Interviewer: The target is an RCK N-terminal domain-containing protein from Bacillota, possibly just one domain of it.

Its sequence is: MKKNSILRNKTLIIGCGRLGASIANRDSMNGKNVLVVDLDENAFENLSDSFSGYTFVGDVTDLSLLEEAFITSAKEIIITTGNDNVNVYLAYVAREIYNVPNIYVRLDDPALEAILRGLDVHAIYPFELSLDKFILMRGGNK

The starting minibinder, 66 residues long, is: GYLKKIIKVMKKIEKKMKKEEEKVKKKGDKASKKLVKKYEDAFEYFDKLEKYLDKLEKKEEKKEKQ

Folding the sequences together gives this model.
């Protein structure tokens, strides 16, 4: 008989665009229990034919959908929608309501990092990182 | 329920955005004005959604009192 907390063994990915699908494909290949949520069923076409996780269609502002996608069993949540405001919202929900141990959140606009300060989440800046790489490659290191 | 939890989260986000906006406004330069606009747009998004959810929560309270 289990006395303790809910087993957290799921990798929950919100957003199945190029970044989210790439993470999902790699994590599935590495044997993680991957669950992917997107508002648009067609976004799942970005998943590899060998993807072995689960997909859920729906609006991520609906907490009942997040619970159907096992957010309460998530050891990590990776928030990669194309909308910074949705991503900020989900980071707060993941921490404040569900206290998911590891929260990774995409921000295209690094100015919004200040809004996440103190929330104990890991922000990733794919647009800024790509720009930094381009500048370095073009010789902006003078 | 869920609606009350979401509304509380959105109010917390709105409060944080307003606080950060005020810090940026004090600088007053061109870059700060662009940043203020970004915070204002984000605040409007959460304010609109919060008001919609508050309306839905009041509908649910009516059902519970039947």

Where does the binder sit?

Designer: Its two helices lie across a mostly helical, hydrophobic surface that includes the target's L63, V88, Y89, Y92, I97, L112 and I115, along with acidic E67, E96 and D109. All structures and outcomes here are computed, with no binding measurements behind them. The binder residues we discuss are all numbered below 60, and the target residues above 60.

Interviewer: Each trial modifies the best design so far, the incumbent. What does K5R do to the first-helix lysine resting against target I97?

Designer: Predicted affinity is far lower. The variant has no reliable placement on the target, so contacts cannot explain why this conservative substitution costs so much.

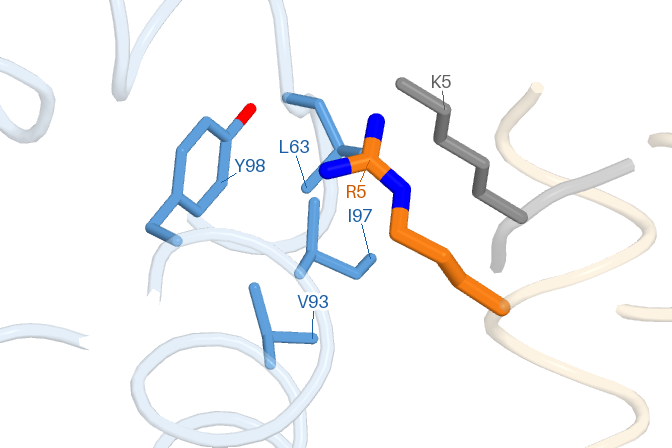
K5R laid onto the earlier pose near target L63, V93, I97 and Y98, with the old side chain gray, the new one orange and target residues blue. The close-ups each come from a single predicted structure, whose polar contacts are dashed; the description keeps to bonds found in a majority of the models.

Interviewer: What about K16Q+Y45F? K16 touches target I115, and Y45, on the second helix, touches N85.

Designer: The pair comes out behind in the prediction. The binder shifts, with Q16 meeting A114 and F45 meeting T61, V86 and Y89, while Y2 loses its hydrogen bond to E67. That rearrangement may be the cost, but neither substitution can be singled out.

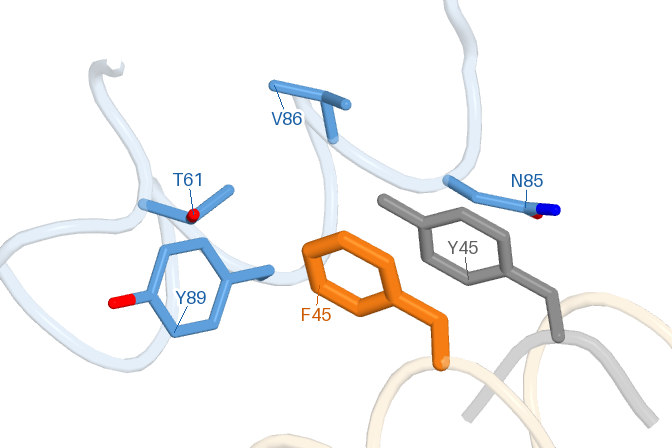
Y45F beside target T61, N85, V86 and Y89.

Interviewer: M10V shortens a first-helix side chain lying against target Y89. What happens?

Designer: It is expected to enhance affinity, and becomes the incumbent. Valine keeps the Y89 contact, binder L49 now reaches that ring too, and K16 hydrogen-bonds to the R117 backbone, though the Y2 bond to E67 goes. A compact side chain may let both helices settle around Y89.

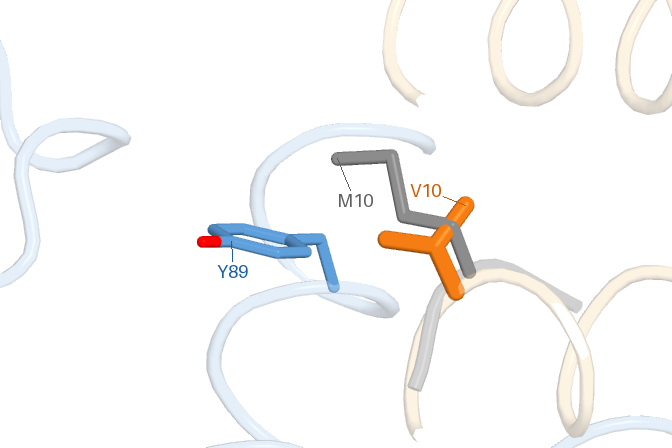
M10V beside target Y89.

Interviewer: And L35A+L49I, on the second helix, where the leucines touch target A111 and Y89 respectively?

Designer: Predicted affinity is about the same, so the incumbent stays. A35 only grazes A111, and I49 has no lasting contact. Binder K38 switches its salt bridge from D109 to D84 and reaches L112, which may compensate.

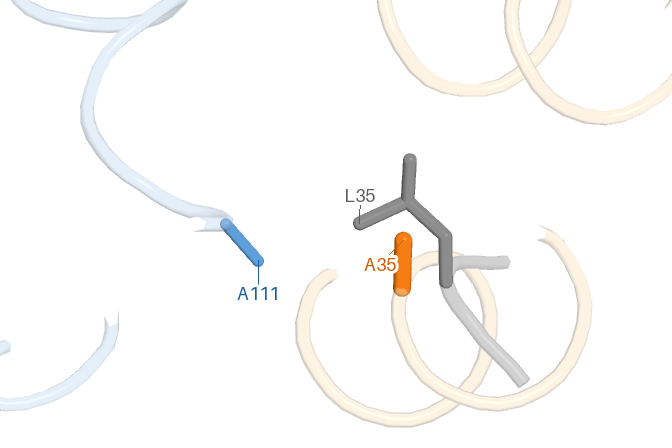
L35A beside target A111.

Interviewer: K5L puts leucine in place of the lysine against target I97. How does it fare?

Designer: It comes out ahead in the prediction and is carried forward. L5 still touches I97, and Y2 regains its bond to E67 as K16 loses its bond to R117. An uncharged hydrocarbon probably suits that isoleucine better than lysine or arginine does.

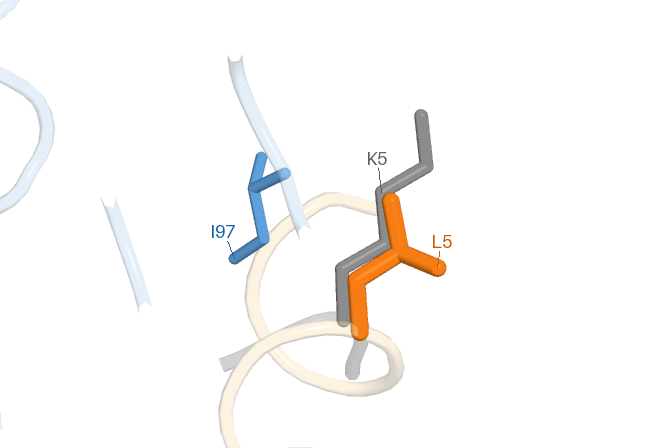
K5L beside target I97.

Interviewer: What of K16Q+E57I? K16 lies against target I115, while E57, on the second helix, has no stable partner.

Designer: Together they are expected to reduce affinity. Q16 keeps the I115 contact and I57 stays off the target, so the contacts offer no explanation.

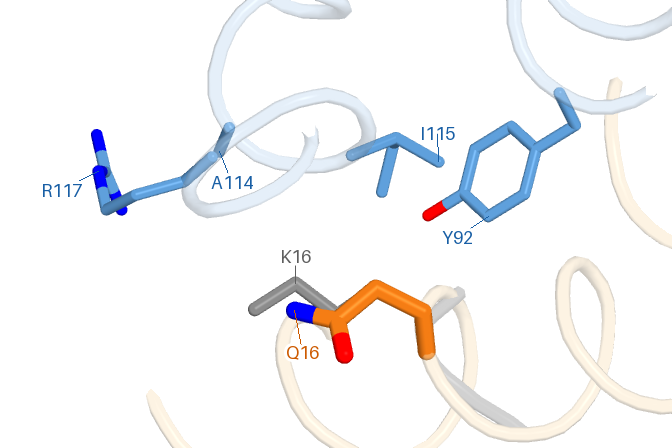
K16Q near target Y92, A114, I115 and R117.

Interviewer: V9A+M17I alters the first helix, where V9 touches target Y92 and I97, and M17 touches I115. The result?

Designer: Predicted affinity is lower. I17 retains I115 and binder I6 picks up I97, but A9 only brushes Y92 and E96. Alanine may leave hydrophobic space unfilled, although M17I could contribute too.

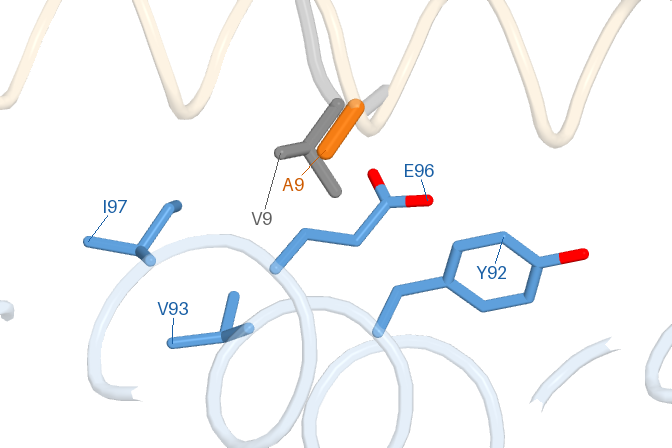
V9A near target Y92, V93, E96 and I97.

Interviewer: How about I6T+V36I? I6 contacts target L63 and Y89, and V36, on the second helix, makes no consistent contact.

Designer: The prediction is essentially unchanged, and neither is kept. T6 holds Y89 but gives up L63, and I36 remains uninvolved. This suggests that position 6 does not need isoleucine's bulk.

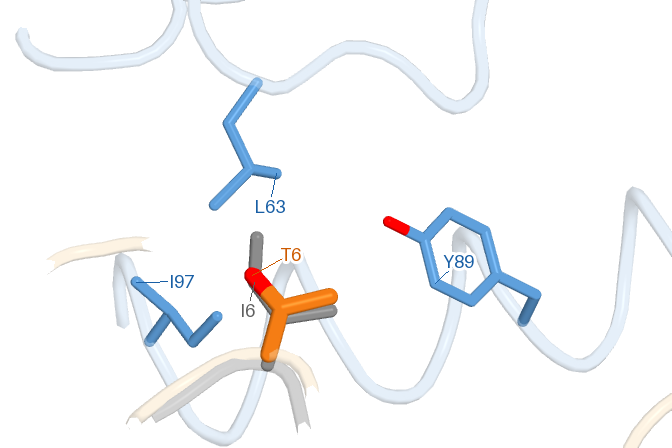
I6T near target L63, Y89 and I97.

Interviewer: K12L replaces a first-helix lysine that forms a salt bridge with target E96. What follows?

Designer: The variant comes out behind in the prediction. Leucine still touches E96 but cannot pair with its charge, which may matter in this incumbent.

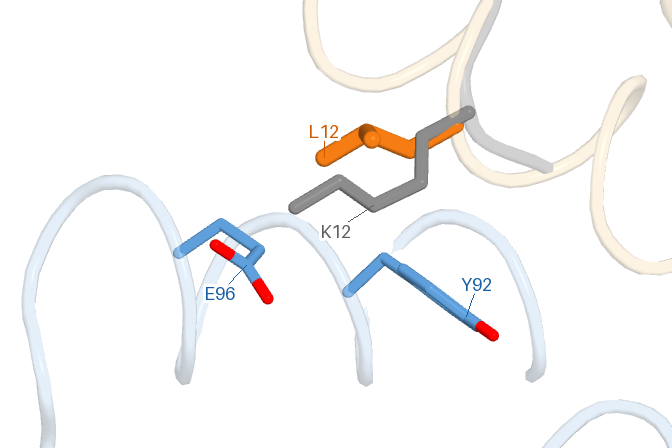
K12L beside target Y92 and E96.

Interviewer: And V9M, lengthening the valine that meets target Y92 and I97?

Designer: That is expected to reduce affinity. Methionine reaches Y89, Y92, V93 and E96, and K16 gains bonds to the target backbone, yet position 9 loses I97 and Y2 loses E67. The longer chain may disturb the neighbouring fit despite touching more residues.

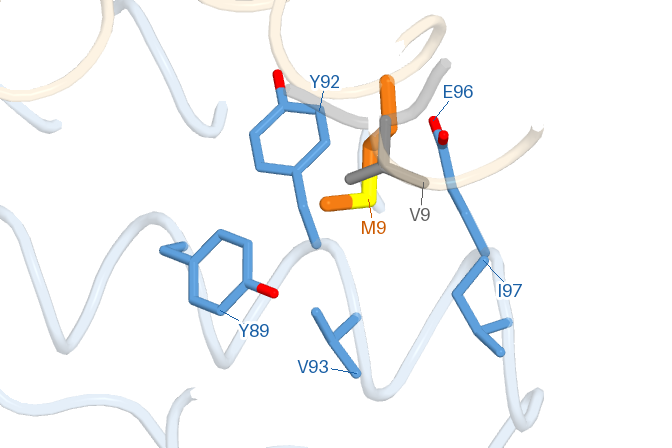
V9M among target Y89, Y92, V93, E96 and I97.

Interviewer: What does K38R+F46I do on the second helix? K38 pairs with target D109, and F46 lies against N85, V88 and Y89.

Designer: Predicted affinity is much lower. R38 preserves the salt bridge and adds L112, whereas I46 scarcely reaches Y89. Losing the broad aromatic ring is the likelier cause, though the pair does not isolate it.

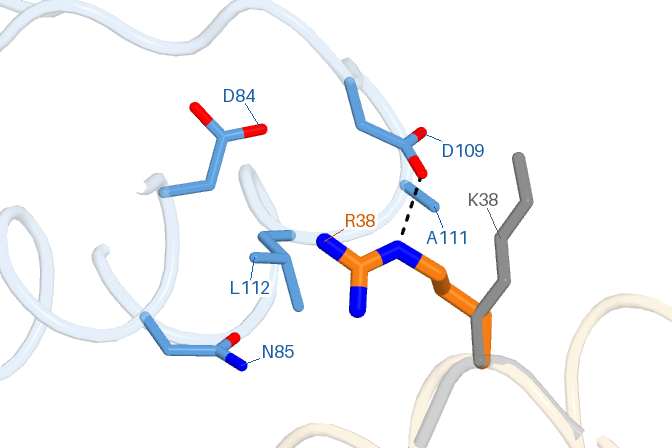
K38R near target D84, N85, D109, A111 and L112.

Interviewer: I13A+K38E changes the first-helix isoleucine against target Y92 and the lysine paired with D109. How does that compare?

Designer: It comes out far behind in the prediction, with no trustworthy bound arrangement. Glutamate could repel D109 and alanine could leave a gap at Y92; either or both might be responsible.

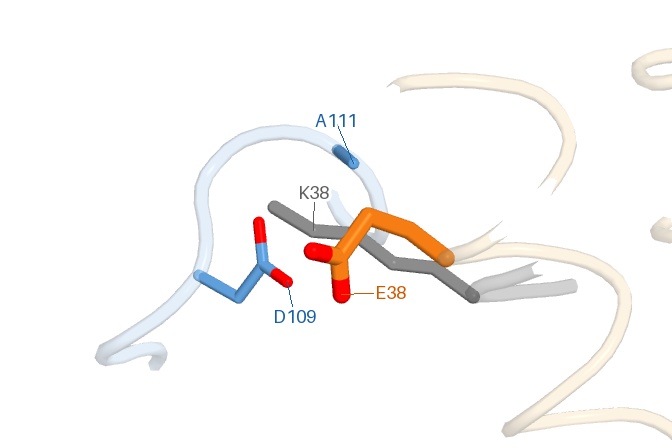
K38E near target D109 and A111.

Interviewer: Consider Y2H+I6A, early in the first helix. Y2 touches target L63 and hydrogen-bonds to E67, and I6 touches L63 and Y89.

Designer: Predicted affinity is higher, making this the incumbent. H2 hydrogen-bonds to both S64 and E67, A6 keeps L63, and binder V9 and I13 now reach Y89. Histidine's ring can both donate and accept hydrogen bonds, and the smaller side chains may let the helix sit closer. The credit belongs to the pair.

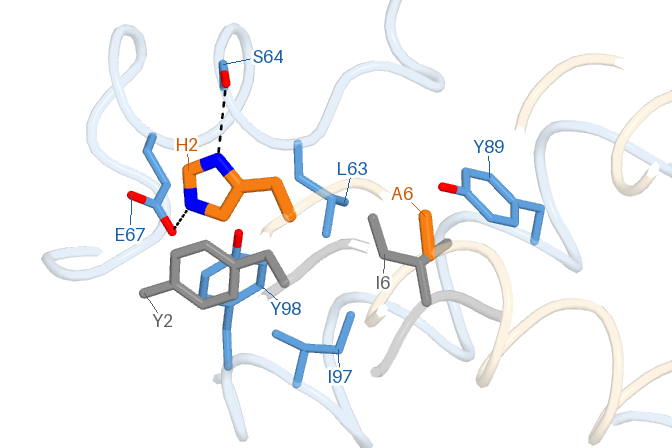
Y2H+I6A near target L63, S64, E67, Y89, I97 and Y98.

Interviewer: What does K12L do in this incumbent, where the lysine still pairs with target E96?

Designer: This time predicted affinity holds level, and the lysine stays. L12 touches Y92 as well as E96, a contact missing in the earlier trial that may offset the lost salt bridge.

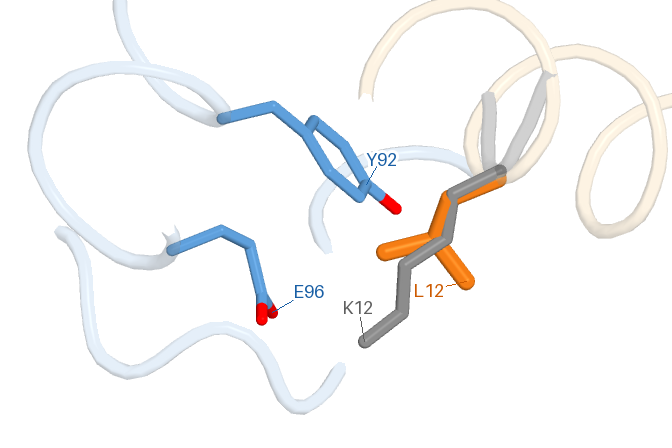
K12L beside target Y92 and E96.

Interviewer: L49V shortens the leucine now resting on target T61 and Y89. With what effect?

Designer: It is expected to reduce affinity. V49 keeps Y89 but loses T61, and H2 trades L63 and its S64 bond for contacts with I97 and Y98. Valine may be too short to span this patch.

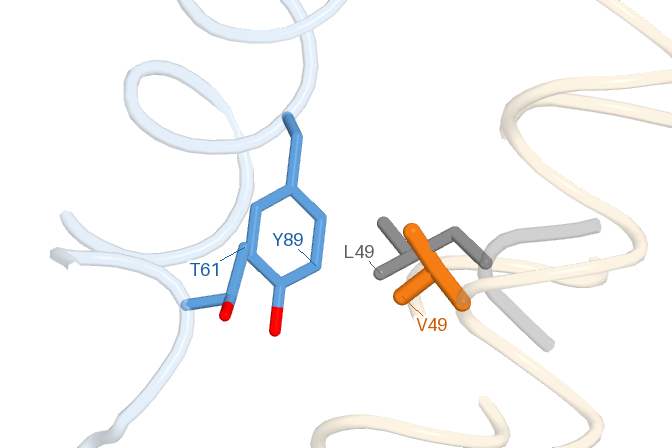
L49V beside target T61 and Y89.

Interviewer: And K12A, trimming the lysine that pairs with target E96?

Designer: The prediction is roughly a tie, so the incumbent stands. A12 has no persistent target contact, suggesting that the salt bridge is dispensable in this background.

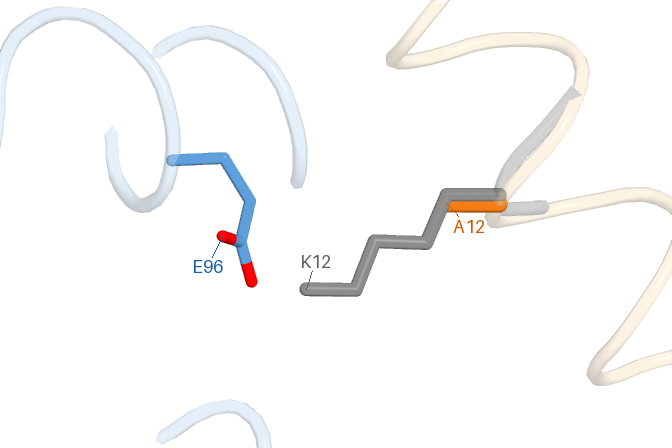
K12A beside target E96.

Interviewer: How about Y45F+L49F? Y45 touches target N85, and L49 touches T61 and Y89.

Designer: The pair comes out ahead in the prediction, and both are kept. F45 adds V86 to its N85 contact, while F49 retains T61 and Y89. Two phenyl rings probably cover this partly nonpolar patch more fully, though their separate contributions are unknown.

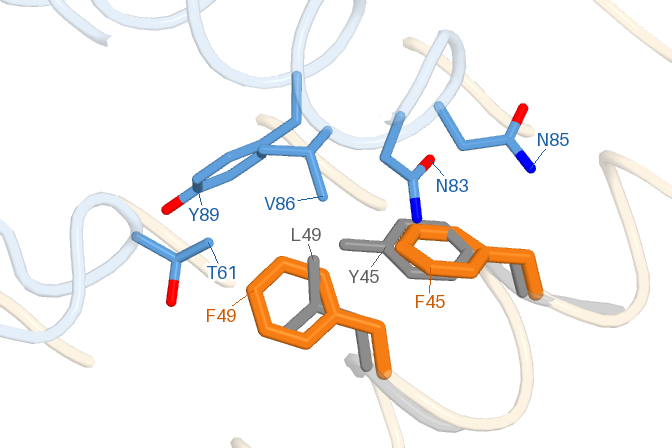
Y45F+L49F near target T61, N83, N85, V86 and Y89.

Interviewer: What does K16Q do alone, at the lysine against target I115?

Designer: Predicted affinity hardly moves, and it is not adopted. Glutamine keeps the I115 contact, so the charge seems unnecessary here. The earlier losses involving K16Q may reflect its partner substitutions or the different backgrounds.

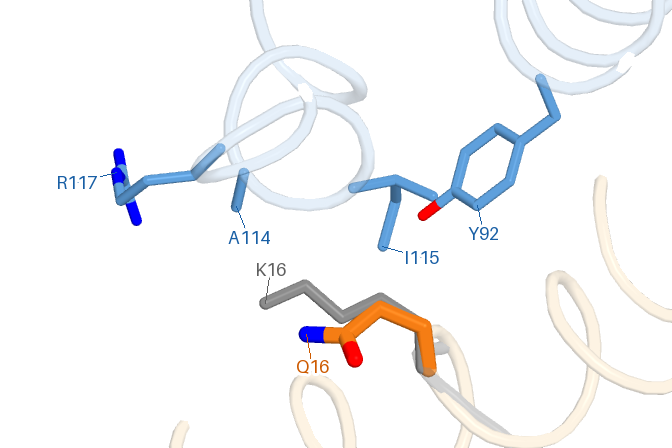
K16Q near target Y92, A114, I115 and R117.

Interviewer: And K12R+F45E? K12 pairs with target E96, and F45 touches N85 and V86.

Designer: They finish about even with the incumbent in the prediction and are not kept. R12 preserves the salt bridge and adds Y92, while E45 only skims N85. A gain may cancel a loss, or both effects may be small.

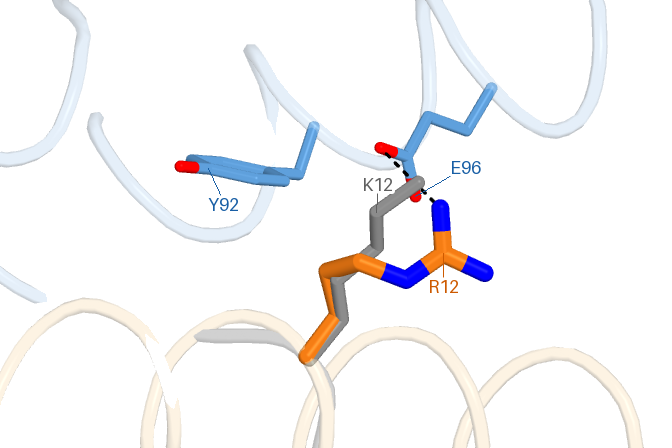
K12R beside target Y92 and E96.

Interviewer: Which design is best overall?

Designer: The one carrying Y2H+K5L+I6A+M10V+Y45F+L49F. Its predicted affinity is far higher than the starting design's, and its interface is modelled with confidence.

Its sequence is: GHLKLAIKVVKKIEKKMKKEEEKVKKKGDKASKKLVKKYEDAFEFFDKFEKYLDKLEKKEEKKEKQ

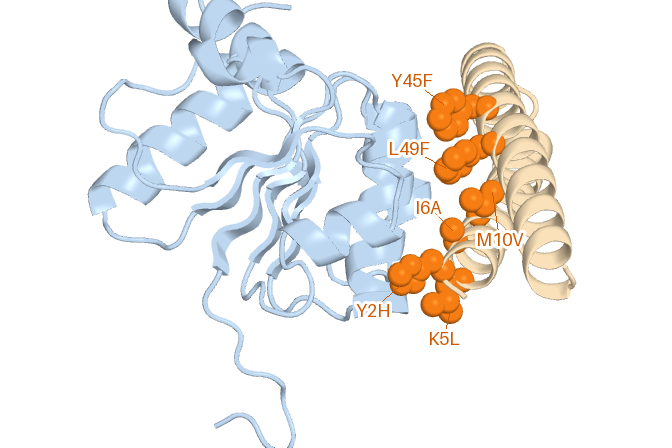
The final complex, with the target pale blue, the binder pale orange and side chains that differ from the start as orange spheres.

Interviewer: What does this target want from a binder?

Designer: The predictions favor hydrophobic side chains of well-matched size around target Y89. On the first helix, that means compact V9, V10 and I13, with L5 against I97, and H2 together with small A6 near L63, S64 and E67. On the second, they favor aromatic F46 and the F45 and F49 pair, though position 45 accepts glutamate alongside R12. Binder M17, E20 and Y39 cover target I115, and K38 supplies a positive partner for D109. Positions 12 and 16 look tolerant in the later designs.

They disfavor arginine at 5, methionine at 9 and valine at 49. On the less certain evidence of paired substitutions, they also argue against alanine at 9 or 13, a negative charge at 38, and removing the ring at 46.